Tuning an antibody Fv against a bacterial FlgD Ig-like domain-containing protein

The target is a bacterial FlgD Ig-like domain-containing protein, or possibly one domain of it: MKRYAWAVLGLGLRAAGAAVSGAWGQTPPPVVELKQNYPNPFNPATTIPFALSGELFANGHRPRVTLKIYNVLAQLVVVPILQGTGEPLDNLELTCSSPSGCAYSAYWDGNVPRTGEQAASGVYLYQLTVDGRRYTKKMIVMK

The starting antibody Fv: VH: QVQLQESGPGLVKPSETLSLTCTVSGGSISSGNYSWTWIRQSPGKGLEWIGHIYSSGRTFYNPSLKSRLTISIDTSKTQFSLKLSSVTAADTAIYYCVRSDQTRALDIWGQGTMVTVSS VL: DIQMTQSPSSLSASVGDRVTITCQASQDVSNFLNWYQQKPGKAPKLLIYDATKLQTGVPSRFSGSGSGTDFTFTISSLQPEDIATYFCQHGLGGIYAFGGGTKVEIK

Predicted complex (target, then binder):
């Protein structure tokens, strides 16, 4: 017969206020980290890594994520897919079972869906939106 | 409980086409939350990724195999398949079908099926 | 292609020993690095994903660290049931590649 020892009442976080919250980790990791695409410059395809911290998933929340690629005239070029599933990153719900967060990767084959042709050489912007917050970086197509 | 099971001939003659099917049970293969992967393992080479297919039908292939490789999906039968043409003894391996998730983790593996390429 | 170099190719250790395996990517793979255990005659089993995160049901003696190009897998106290081959794997770029594996044996 097992004893149910609930002596630690799920407050094993420790009145964590009493525990020194990581003097060495005073710079917390960003809640959303949009990373540089790889390769960059690229031809024809690139991968766009990003990471979401665990707090975005608190209380069973599933953040909604959009990734859009624009040319320098701010015209939408493409919505890339999420690697691992192939779903377009267009208001896509992401899940993560790790308390510290998860890493994700988007993929663009360099095709422009509206024209059916490969993207021209030049600078492009990619914008990640996570629950309405926006993050932007540049990438370079070089044919 | 999602389970994956490989099926197909265990012996294939050189120069012919290796054909395998993976049957997915306990879940849907049409879900956008996963992709479907073939991996093989030979005695001297360890694990080698062959390719994967999304529920949309989009494929990604190992460049070293791409010219001989076709992966397809049949959502009505909850199956995906592998065809590898012009096989040689180098294609002798245990073949696994595997599920991948949003984080590219290979989280569910079939039992594996041994395929021998021999005269 | 991103090459994965895994070291050592094999090792022997005693029960209770700390075991360390390394994996090096030829290019930055961020934290997109997973570790698998394969026992003889069985399919591989995911132990660690995103370099550091334990899969559900995996004992806490297993851990991973690193990011970018250099990654480490550790068994803090080797148990007899840990006899297996361990593999690293990256999944960046829509292409997966595995390290050559490390066979772990008990002395």
């Amino acid at each position: 017969m097992k004893r149910y020892a609930w002596a630690v009442l799920g407050l094993g976080l420790r009145a964590a206020g009493a525990a020194v919250s990581g003097a060495w980790g005073q710079t917390p990791p960003p809640v959303v980290e949009l990373k540089q695409n790889y390769p960059n410059p690229f031809n024809p395809a690139t991968t766009i890594p990003f990471a979401l911290s665990g707090e975005l998933f608190a209380n069973g929340h599933r953040p909604r994520v959009t990734l859009k690629i624009y040319n320098v005239l701010a015209q939408l070029v493409v919505v890339p897919i999420l690697q691992g599933t192939g779903e377009p990153l267009d208001n896509l719900e992401l899940t993560c079972s790790s308390p510290s967060g998860c890493a994700y990767s988007a993929y663009w084959d360099g095709n422009v869906p509206r024209t059916g042709e490969q993207a021209a050489s030049g600078v492009y912007l990619y914008q990640l939106t996570v629950d309405g917050r926006r993050y932007t970086k540049k990438m370079i197509v070089m044919k | 409980q999602v389970q994956l099971q490989e099926s197909g001939p265990g012996l294939v003659k050189p120069s012919e086409t290796l054909s395998l099917t993976c049957t997915v049970s306990g879940g849907s293969i049409s879900s956008g939350n996963y992709s479907w992967t073939w991996i093989r393992q030979s005695p001297g080479k360890g694990l080698e990724w062959i390719g994967h297919i999304y529920s949309s039908g989009r494929t990604f292939y190992n460049p070293s195999l791409k010219s001989r490789l076709t992966i397809s999906i049949d959502t009505s039968k909850t199956q995906f398949s592998l065809k590898l043409s012009s096989v040689t003894a180098a294609d002798t391996a245990i073949y696994y079908c595997v599920r991948s998730d949003q984080t590219r983790a290979l989280d569910i593996w079939g039992q594996g099926t041994m395929v021998t390429v021999s005269s | 292609d991103i090459q994965m170099t895994q070291s050592p190719s094999s090792l022997s250790a005693s029960v209770g020993d700390r075991v360390t395996i390394t994996c090096q990517a030829s290019q930055d793979v961020s934290n997109f690095l997973n570790w698998y255990q394969q026992k003889p005659g069985k399919a591989p089993k995911l132990l660690i994903y995103d370099a550091t995160k334990l899969q559900t049901g995996v004992p806490s003696r297993f851990s991973g660290s690193g990011s970018g190009t250099d990654f480490t897998f550790t068994i803090s106290s080797l148990q007899p049931e840990d006899i297996a081959t361990y593999f690293c794997q990256h999944g960046l770029g829509g292409i997966y590649a595995f390290g050559g594996g490390t066979k772990v044996e008990i002395k």

Binder residues are marked HC (heavy chain) or LC (light chain), and unmarked residues belong to the target. Numbering runs sequentially along each chain and follows no antibody scheme. Every structure and every effect on binding here is a computational prediction, not a measurement.

The site combines strands and loops. The heavy chain covers the target loop from I81 to E87, with HC Q102 reaching across to E93, L94 and T95. The light chain lies against the strand residues A103 to S105 and extends to K35 and Y38. Each variant is built on the best design so far, called the working design.

The first swap is HC T103N, in CDR-H3, where threonine rests against C102 and Y104. When it is modeled, the complex is destabilized, so the swap is set aside. Asparagine only grazes C102, A103 and Y104, and HC S35 loses its backbone-to-backbone hydrogen bond with G84. Looser packing may be the cost in this setting.

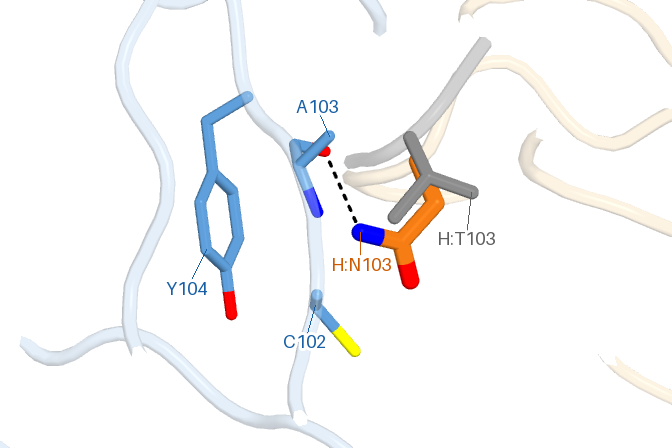
HC T103N, with the old side chain in gray, the new one in orange, and target C102, A103 and Y104 in blue. In every panel, a dashed line is a polar contact in that particular model; a bond that most other predictions lack is treated as absent in the text.

Next, HC R58G/F60Y is combined with LC D50L/K53R. HC R58 touches I81 and forms a salt bridge with D109, HC F60 lies on Y107, and LC D50 and LC K53 hydrogen-bond to the backbones of A103 and G101, respectively. Should these swaps be made, recognition is predicted to deteriorate sharply, and none is kept. No reliable pose emerges. Removing polar contacts from both chains may contribute, but no single swap can be blamed.

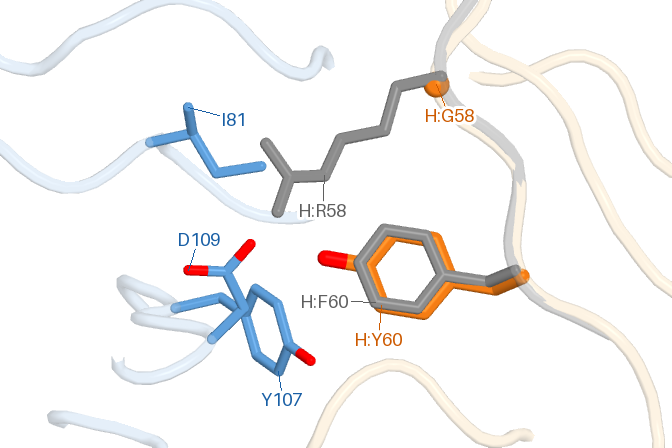
HC R58G/F60Y laid onto the earlier pose, beside target I81, Y107 and D109.

HC S55H/S100V/T103N comes with LC N31D. HC S55 only brushes E87, as HC S100 does G84 and LC N31 does K35 and A103, while HC T103 sits against C102 and Y104. This variant is a better predicted binder and becomes the working design. HC H55 hydrogen-bonds to E87, HC V100 presses against G84, and LC D31 pairs its negative charge with K35. HC N103 now meets C102 and bonds to the A103 backbone. These gains seem to outweigh lost backbone bonds from HC G32 and HC S35, though the credit cannot be divided. HC T103N, harmful alone, may either help here or simply be carried along.

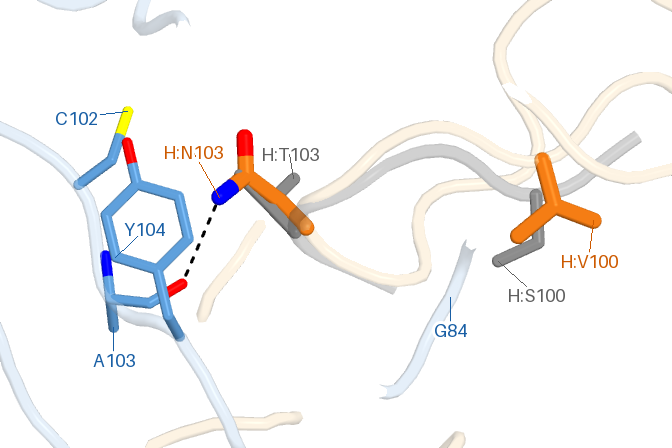
HC S100V/T103N with target G84, C102, A103 and Y104.

HC G32E/N33L/Y34F/R104G changes three CDR-H1 residues that skim T85, plus an arginine that lies against Q83 and S105 and bonds to the A103 backbone. The set is predicted to impair binding severely and is dropped. The Fv has no dependable placement. Glycine may leave a gap over Q83, or the other swaps may reshape CDR-H1.

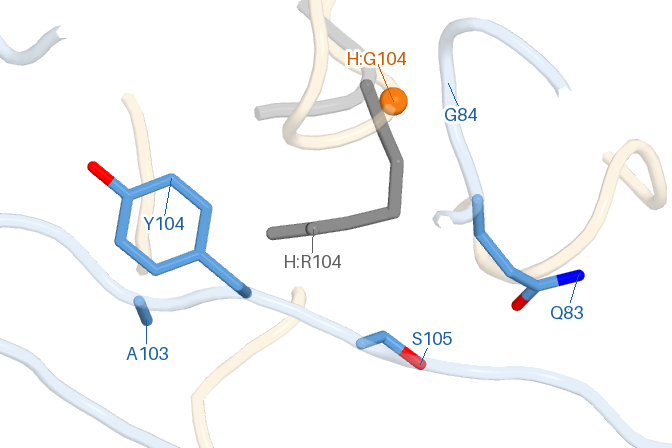
HC R104G laid onto the earlier pose, near target Q83, A103 and S105.

HC N33S/Y34N joins LC G93E/G94K. The heavy-chain pair lightly touches T85, both CDR-L3 glycines graze Q83, and LC G93 also grazes Y107. When these swaps are modeled, the complex is greatly destabilized, and the working design stands. The pose is uncertain, but two long, charged side chains may be hard to fit into a stretch that had none.

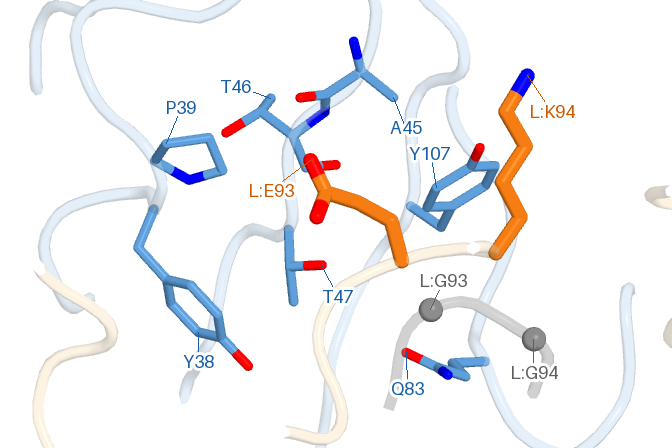
LC G93E/G94K among target Y38, T47, Q83 and Y107.

LC G93L alters just the glycine that skims Q83 and Y107. With this swap, recognition is expected to deteriorate greatly, so glycine stays. Leucine does settle against both residues, and its backbone bonds to Q83, but the pose shifts. Despite some new packing elsewhere, the hydrogen bonds from HC S35 to G84 and HC H55 to E87 disappear. Making room for a side chain here apparently disturbs the heavy chain's fit.

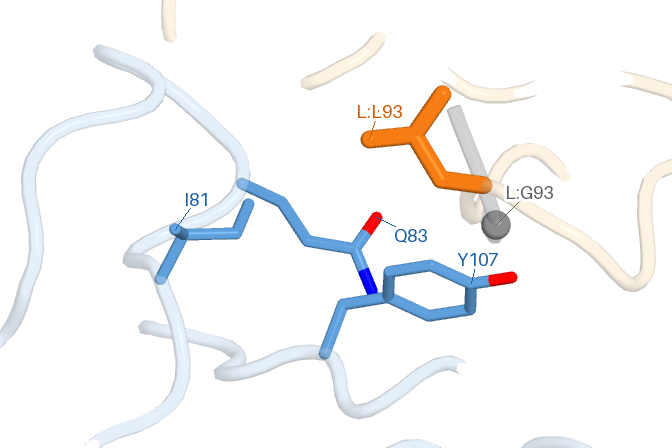
LC G93L with target I81, Q83 and Y107.

HC G32Q/Y34E is paired with LC D28K/F32Y. The heavy-chain residues brush T85 and LC D28 brushes Y38, whereas LC F32 nestles among P49, A103, Y104 and S105. The variant is a far worse predicted binder than the working design and is discarded. Without a trustworthy pose the cause is open, though the added hydroxyl may crowd the ring's surroundings.

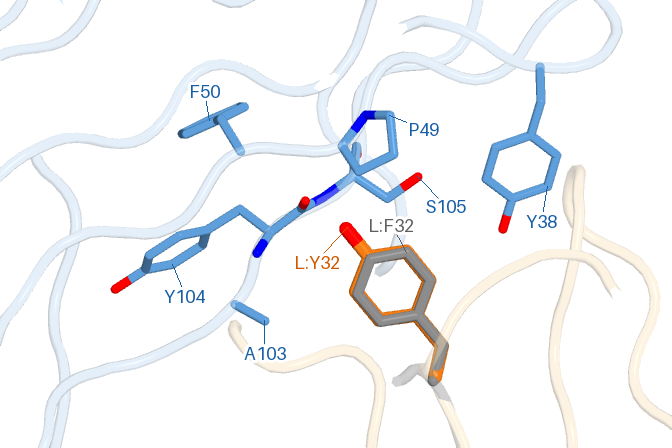
LC F32Y laid onto the earlier pose, among target P49, A103, Y104 and S105.

HC V100T replaces a methyl with a hydroxyl on the valine resting against G84. It is predicted to impair binding greatly, so valine remains. No convincing pose is found. A nonpolar contact may be preferred here, but the starting design docks with serine, so polarity alone does not explain the loss.

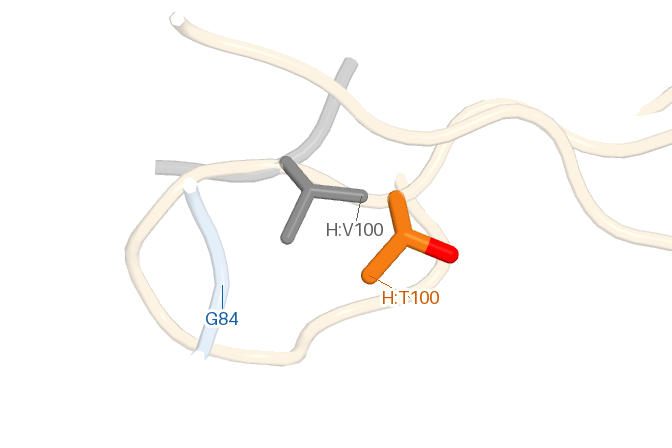
HC V100T beside target G84.

LC G94L replaces the second CDR-L3 glycine, which scarcely reaches Q83. When it is modeled, the complex is stabilized, and the swap enters the working design. Leucine lies against Y107, and HC R58 regains its salt bridge with D109. Covering the aromatic ring with a nonpolar side chain is the likely benefit.

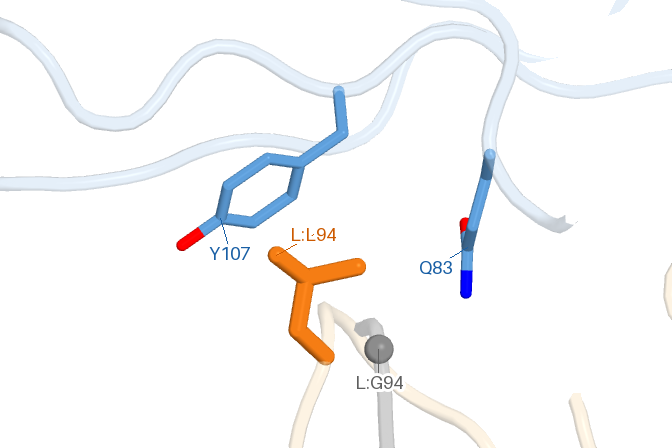
LC G94L with target Q83 and Y107.

HC S35T accompanies LC V29A/F32P/G93F. HC S35 bonds to the G84 backbone and touches T85, LC V29 has no consistent contact, LC F32 meets P49 and S105, and the LC G93 backbone bonds to Q83. Should these swaps be made, predicted recognition will deteriorate steeply, so they are left out. No pose is reliable. Bulk at LC position 93 is again a suspect, as is losing the LC F32 ring.

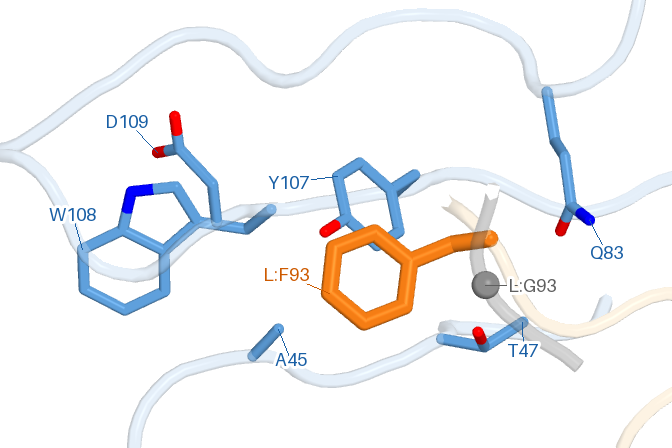
LC G93F laid onto the earlier pose, near target T47, Q83 and Y107.

HC Q102N shortens a CDR-H3 glutamine by one methylene. That glutamine lies against L82, T85 and L94, and hydrogen-bonds to the backbones of E93 and T95 and to the T95 side chain. The variant is a much worse predicted binder and is not kept. It has no clear pose. Asparagine offers the same amide but probably cannot reach the same partners.

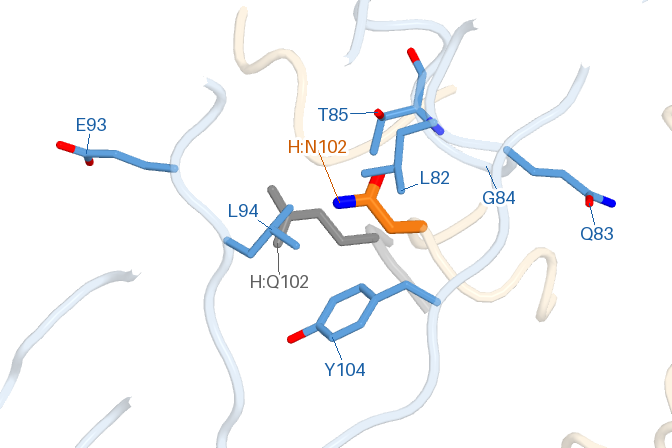
HC Q102N laid onto the earlier pose, among target L82, T85, E93 and L94.

HC S35F puts an aromatic ring where serine bonds to the G84 backbone and rests on T85. It is expected to impair binding severely, and serine is retained. The model finds no firm placement, plausibly because phenylalanine lacks the hydroxyl and is too large to sit so near the target loop.

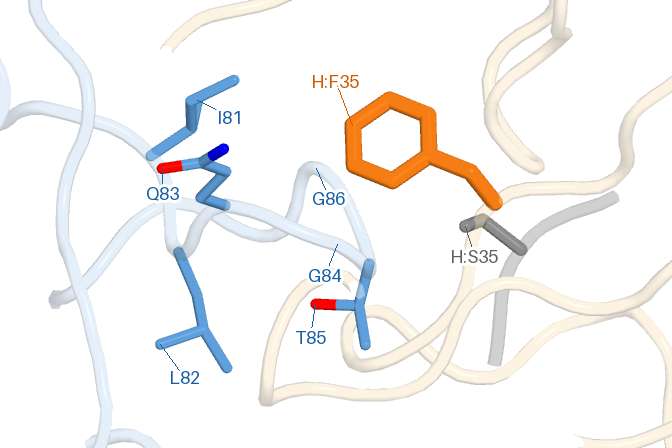
HC S35F laid onto the earlier pose, along target I81 to G86.

HC R104L changes the CDR-H3 arginine that, in the working design, leans on Q83. When it is modeled, the complex is strongly stabilized, and the swap is carried forward. Leucine keeps the Q83 contact. Elsewhere, HC Y54 gains packing with Q83 and HC F60 with Y107, and LC S30 bonds to K35, although HC H55 loses its packing with E87. The arginine had no salt bridge to the target, so a compact, neutral residue may fill the space without the cost of burying a charge.

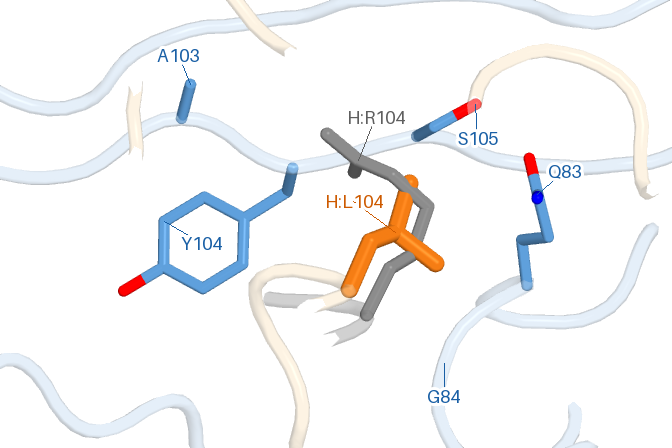
HC R104L with target Q83, G84, A103, Y104 and S105.

HC G32P/R58N is combined with LC D50E/G91F. The HC G32 and LC G91 backbones bond to T85 and Q83, respectively, HC R58 pairs with D109, and LC D50 bonds to the A103 backbone. Should these swaps be made, recognition is predicted to continue about unaltered, so the working design stays. HC P32 meets E87, and LC E50 keeps the A103 bond while reaching C102. HC N58 and LC F91 make no lasting contact. Gains and losses may roughly cancel.

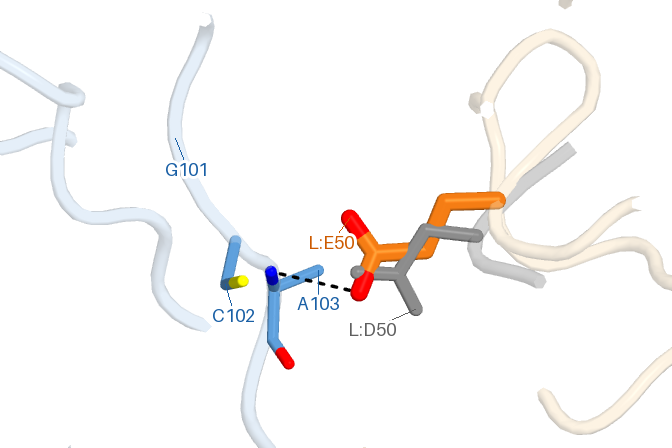
LC D50E beside target G101, C102 and A103.

The best design overall carries HC S55H/S100V/T103N/R104L and LC N31D/G94L. Its interface is modeled with confidence, and it is predicted to bind far better than the start.

Its sequence: VH: QVQLQESGPGLVKPSETLSLTCTVSGGSISSGNYSWTWIRQSPGKGLEWIGHIYHSGRTFYNPSLKSRLTISIDTSKTQFSLKLSSVTAADTAIYYCVRVDQNLALDIWGQGTMVTVSS VL: DIQMTQSPSSLSASVGDRVTITCQASQDVSDFLNWYQQKPGKAPKLLIYDATKLQTGVPSRFSGSGSGTDFTFTISSLQPEDIATYFCQHGLGLIYAFGGGTKVEIK

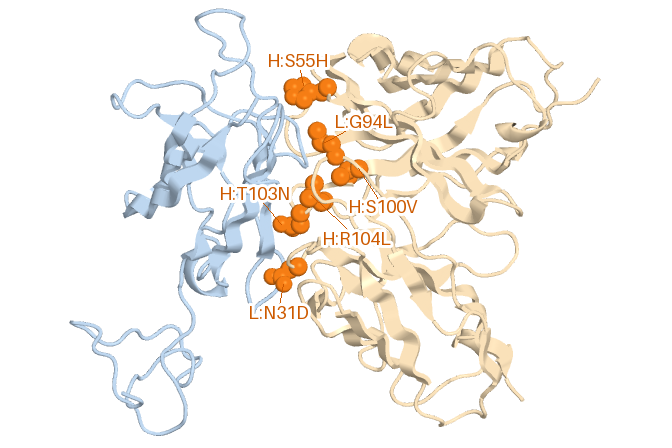
The whole final complex, with the target in pale blue, the binder in pale orange, and side chains that differ from the start as orange spheres.

For this target, the predictions favor a close fit around the loop from I81 to E87. That means the full reach of glutamine at HC 102, a small hydrogen-bonding serine at HC 35, valine over threonine at HC 100, and leucine over arginine at HC 104. Near Y107, they favor leucine at LC 94 beside a glycine at LC 93. HC H55 facing E87, LC D31 facing K35, and the aromatic packing of HC Y54, HC F60 and LC F32 also belong to the favored interface, though none is tested alone. The salt bridge from HC R58 appears dispensable in at least one combination. The changes to avoid, by these predictions, are shortening HC Q102, turning HC V100 into threonine, and adding bulk at HC S35 or LC G93.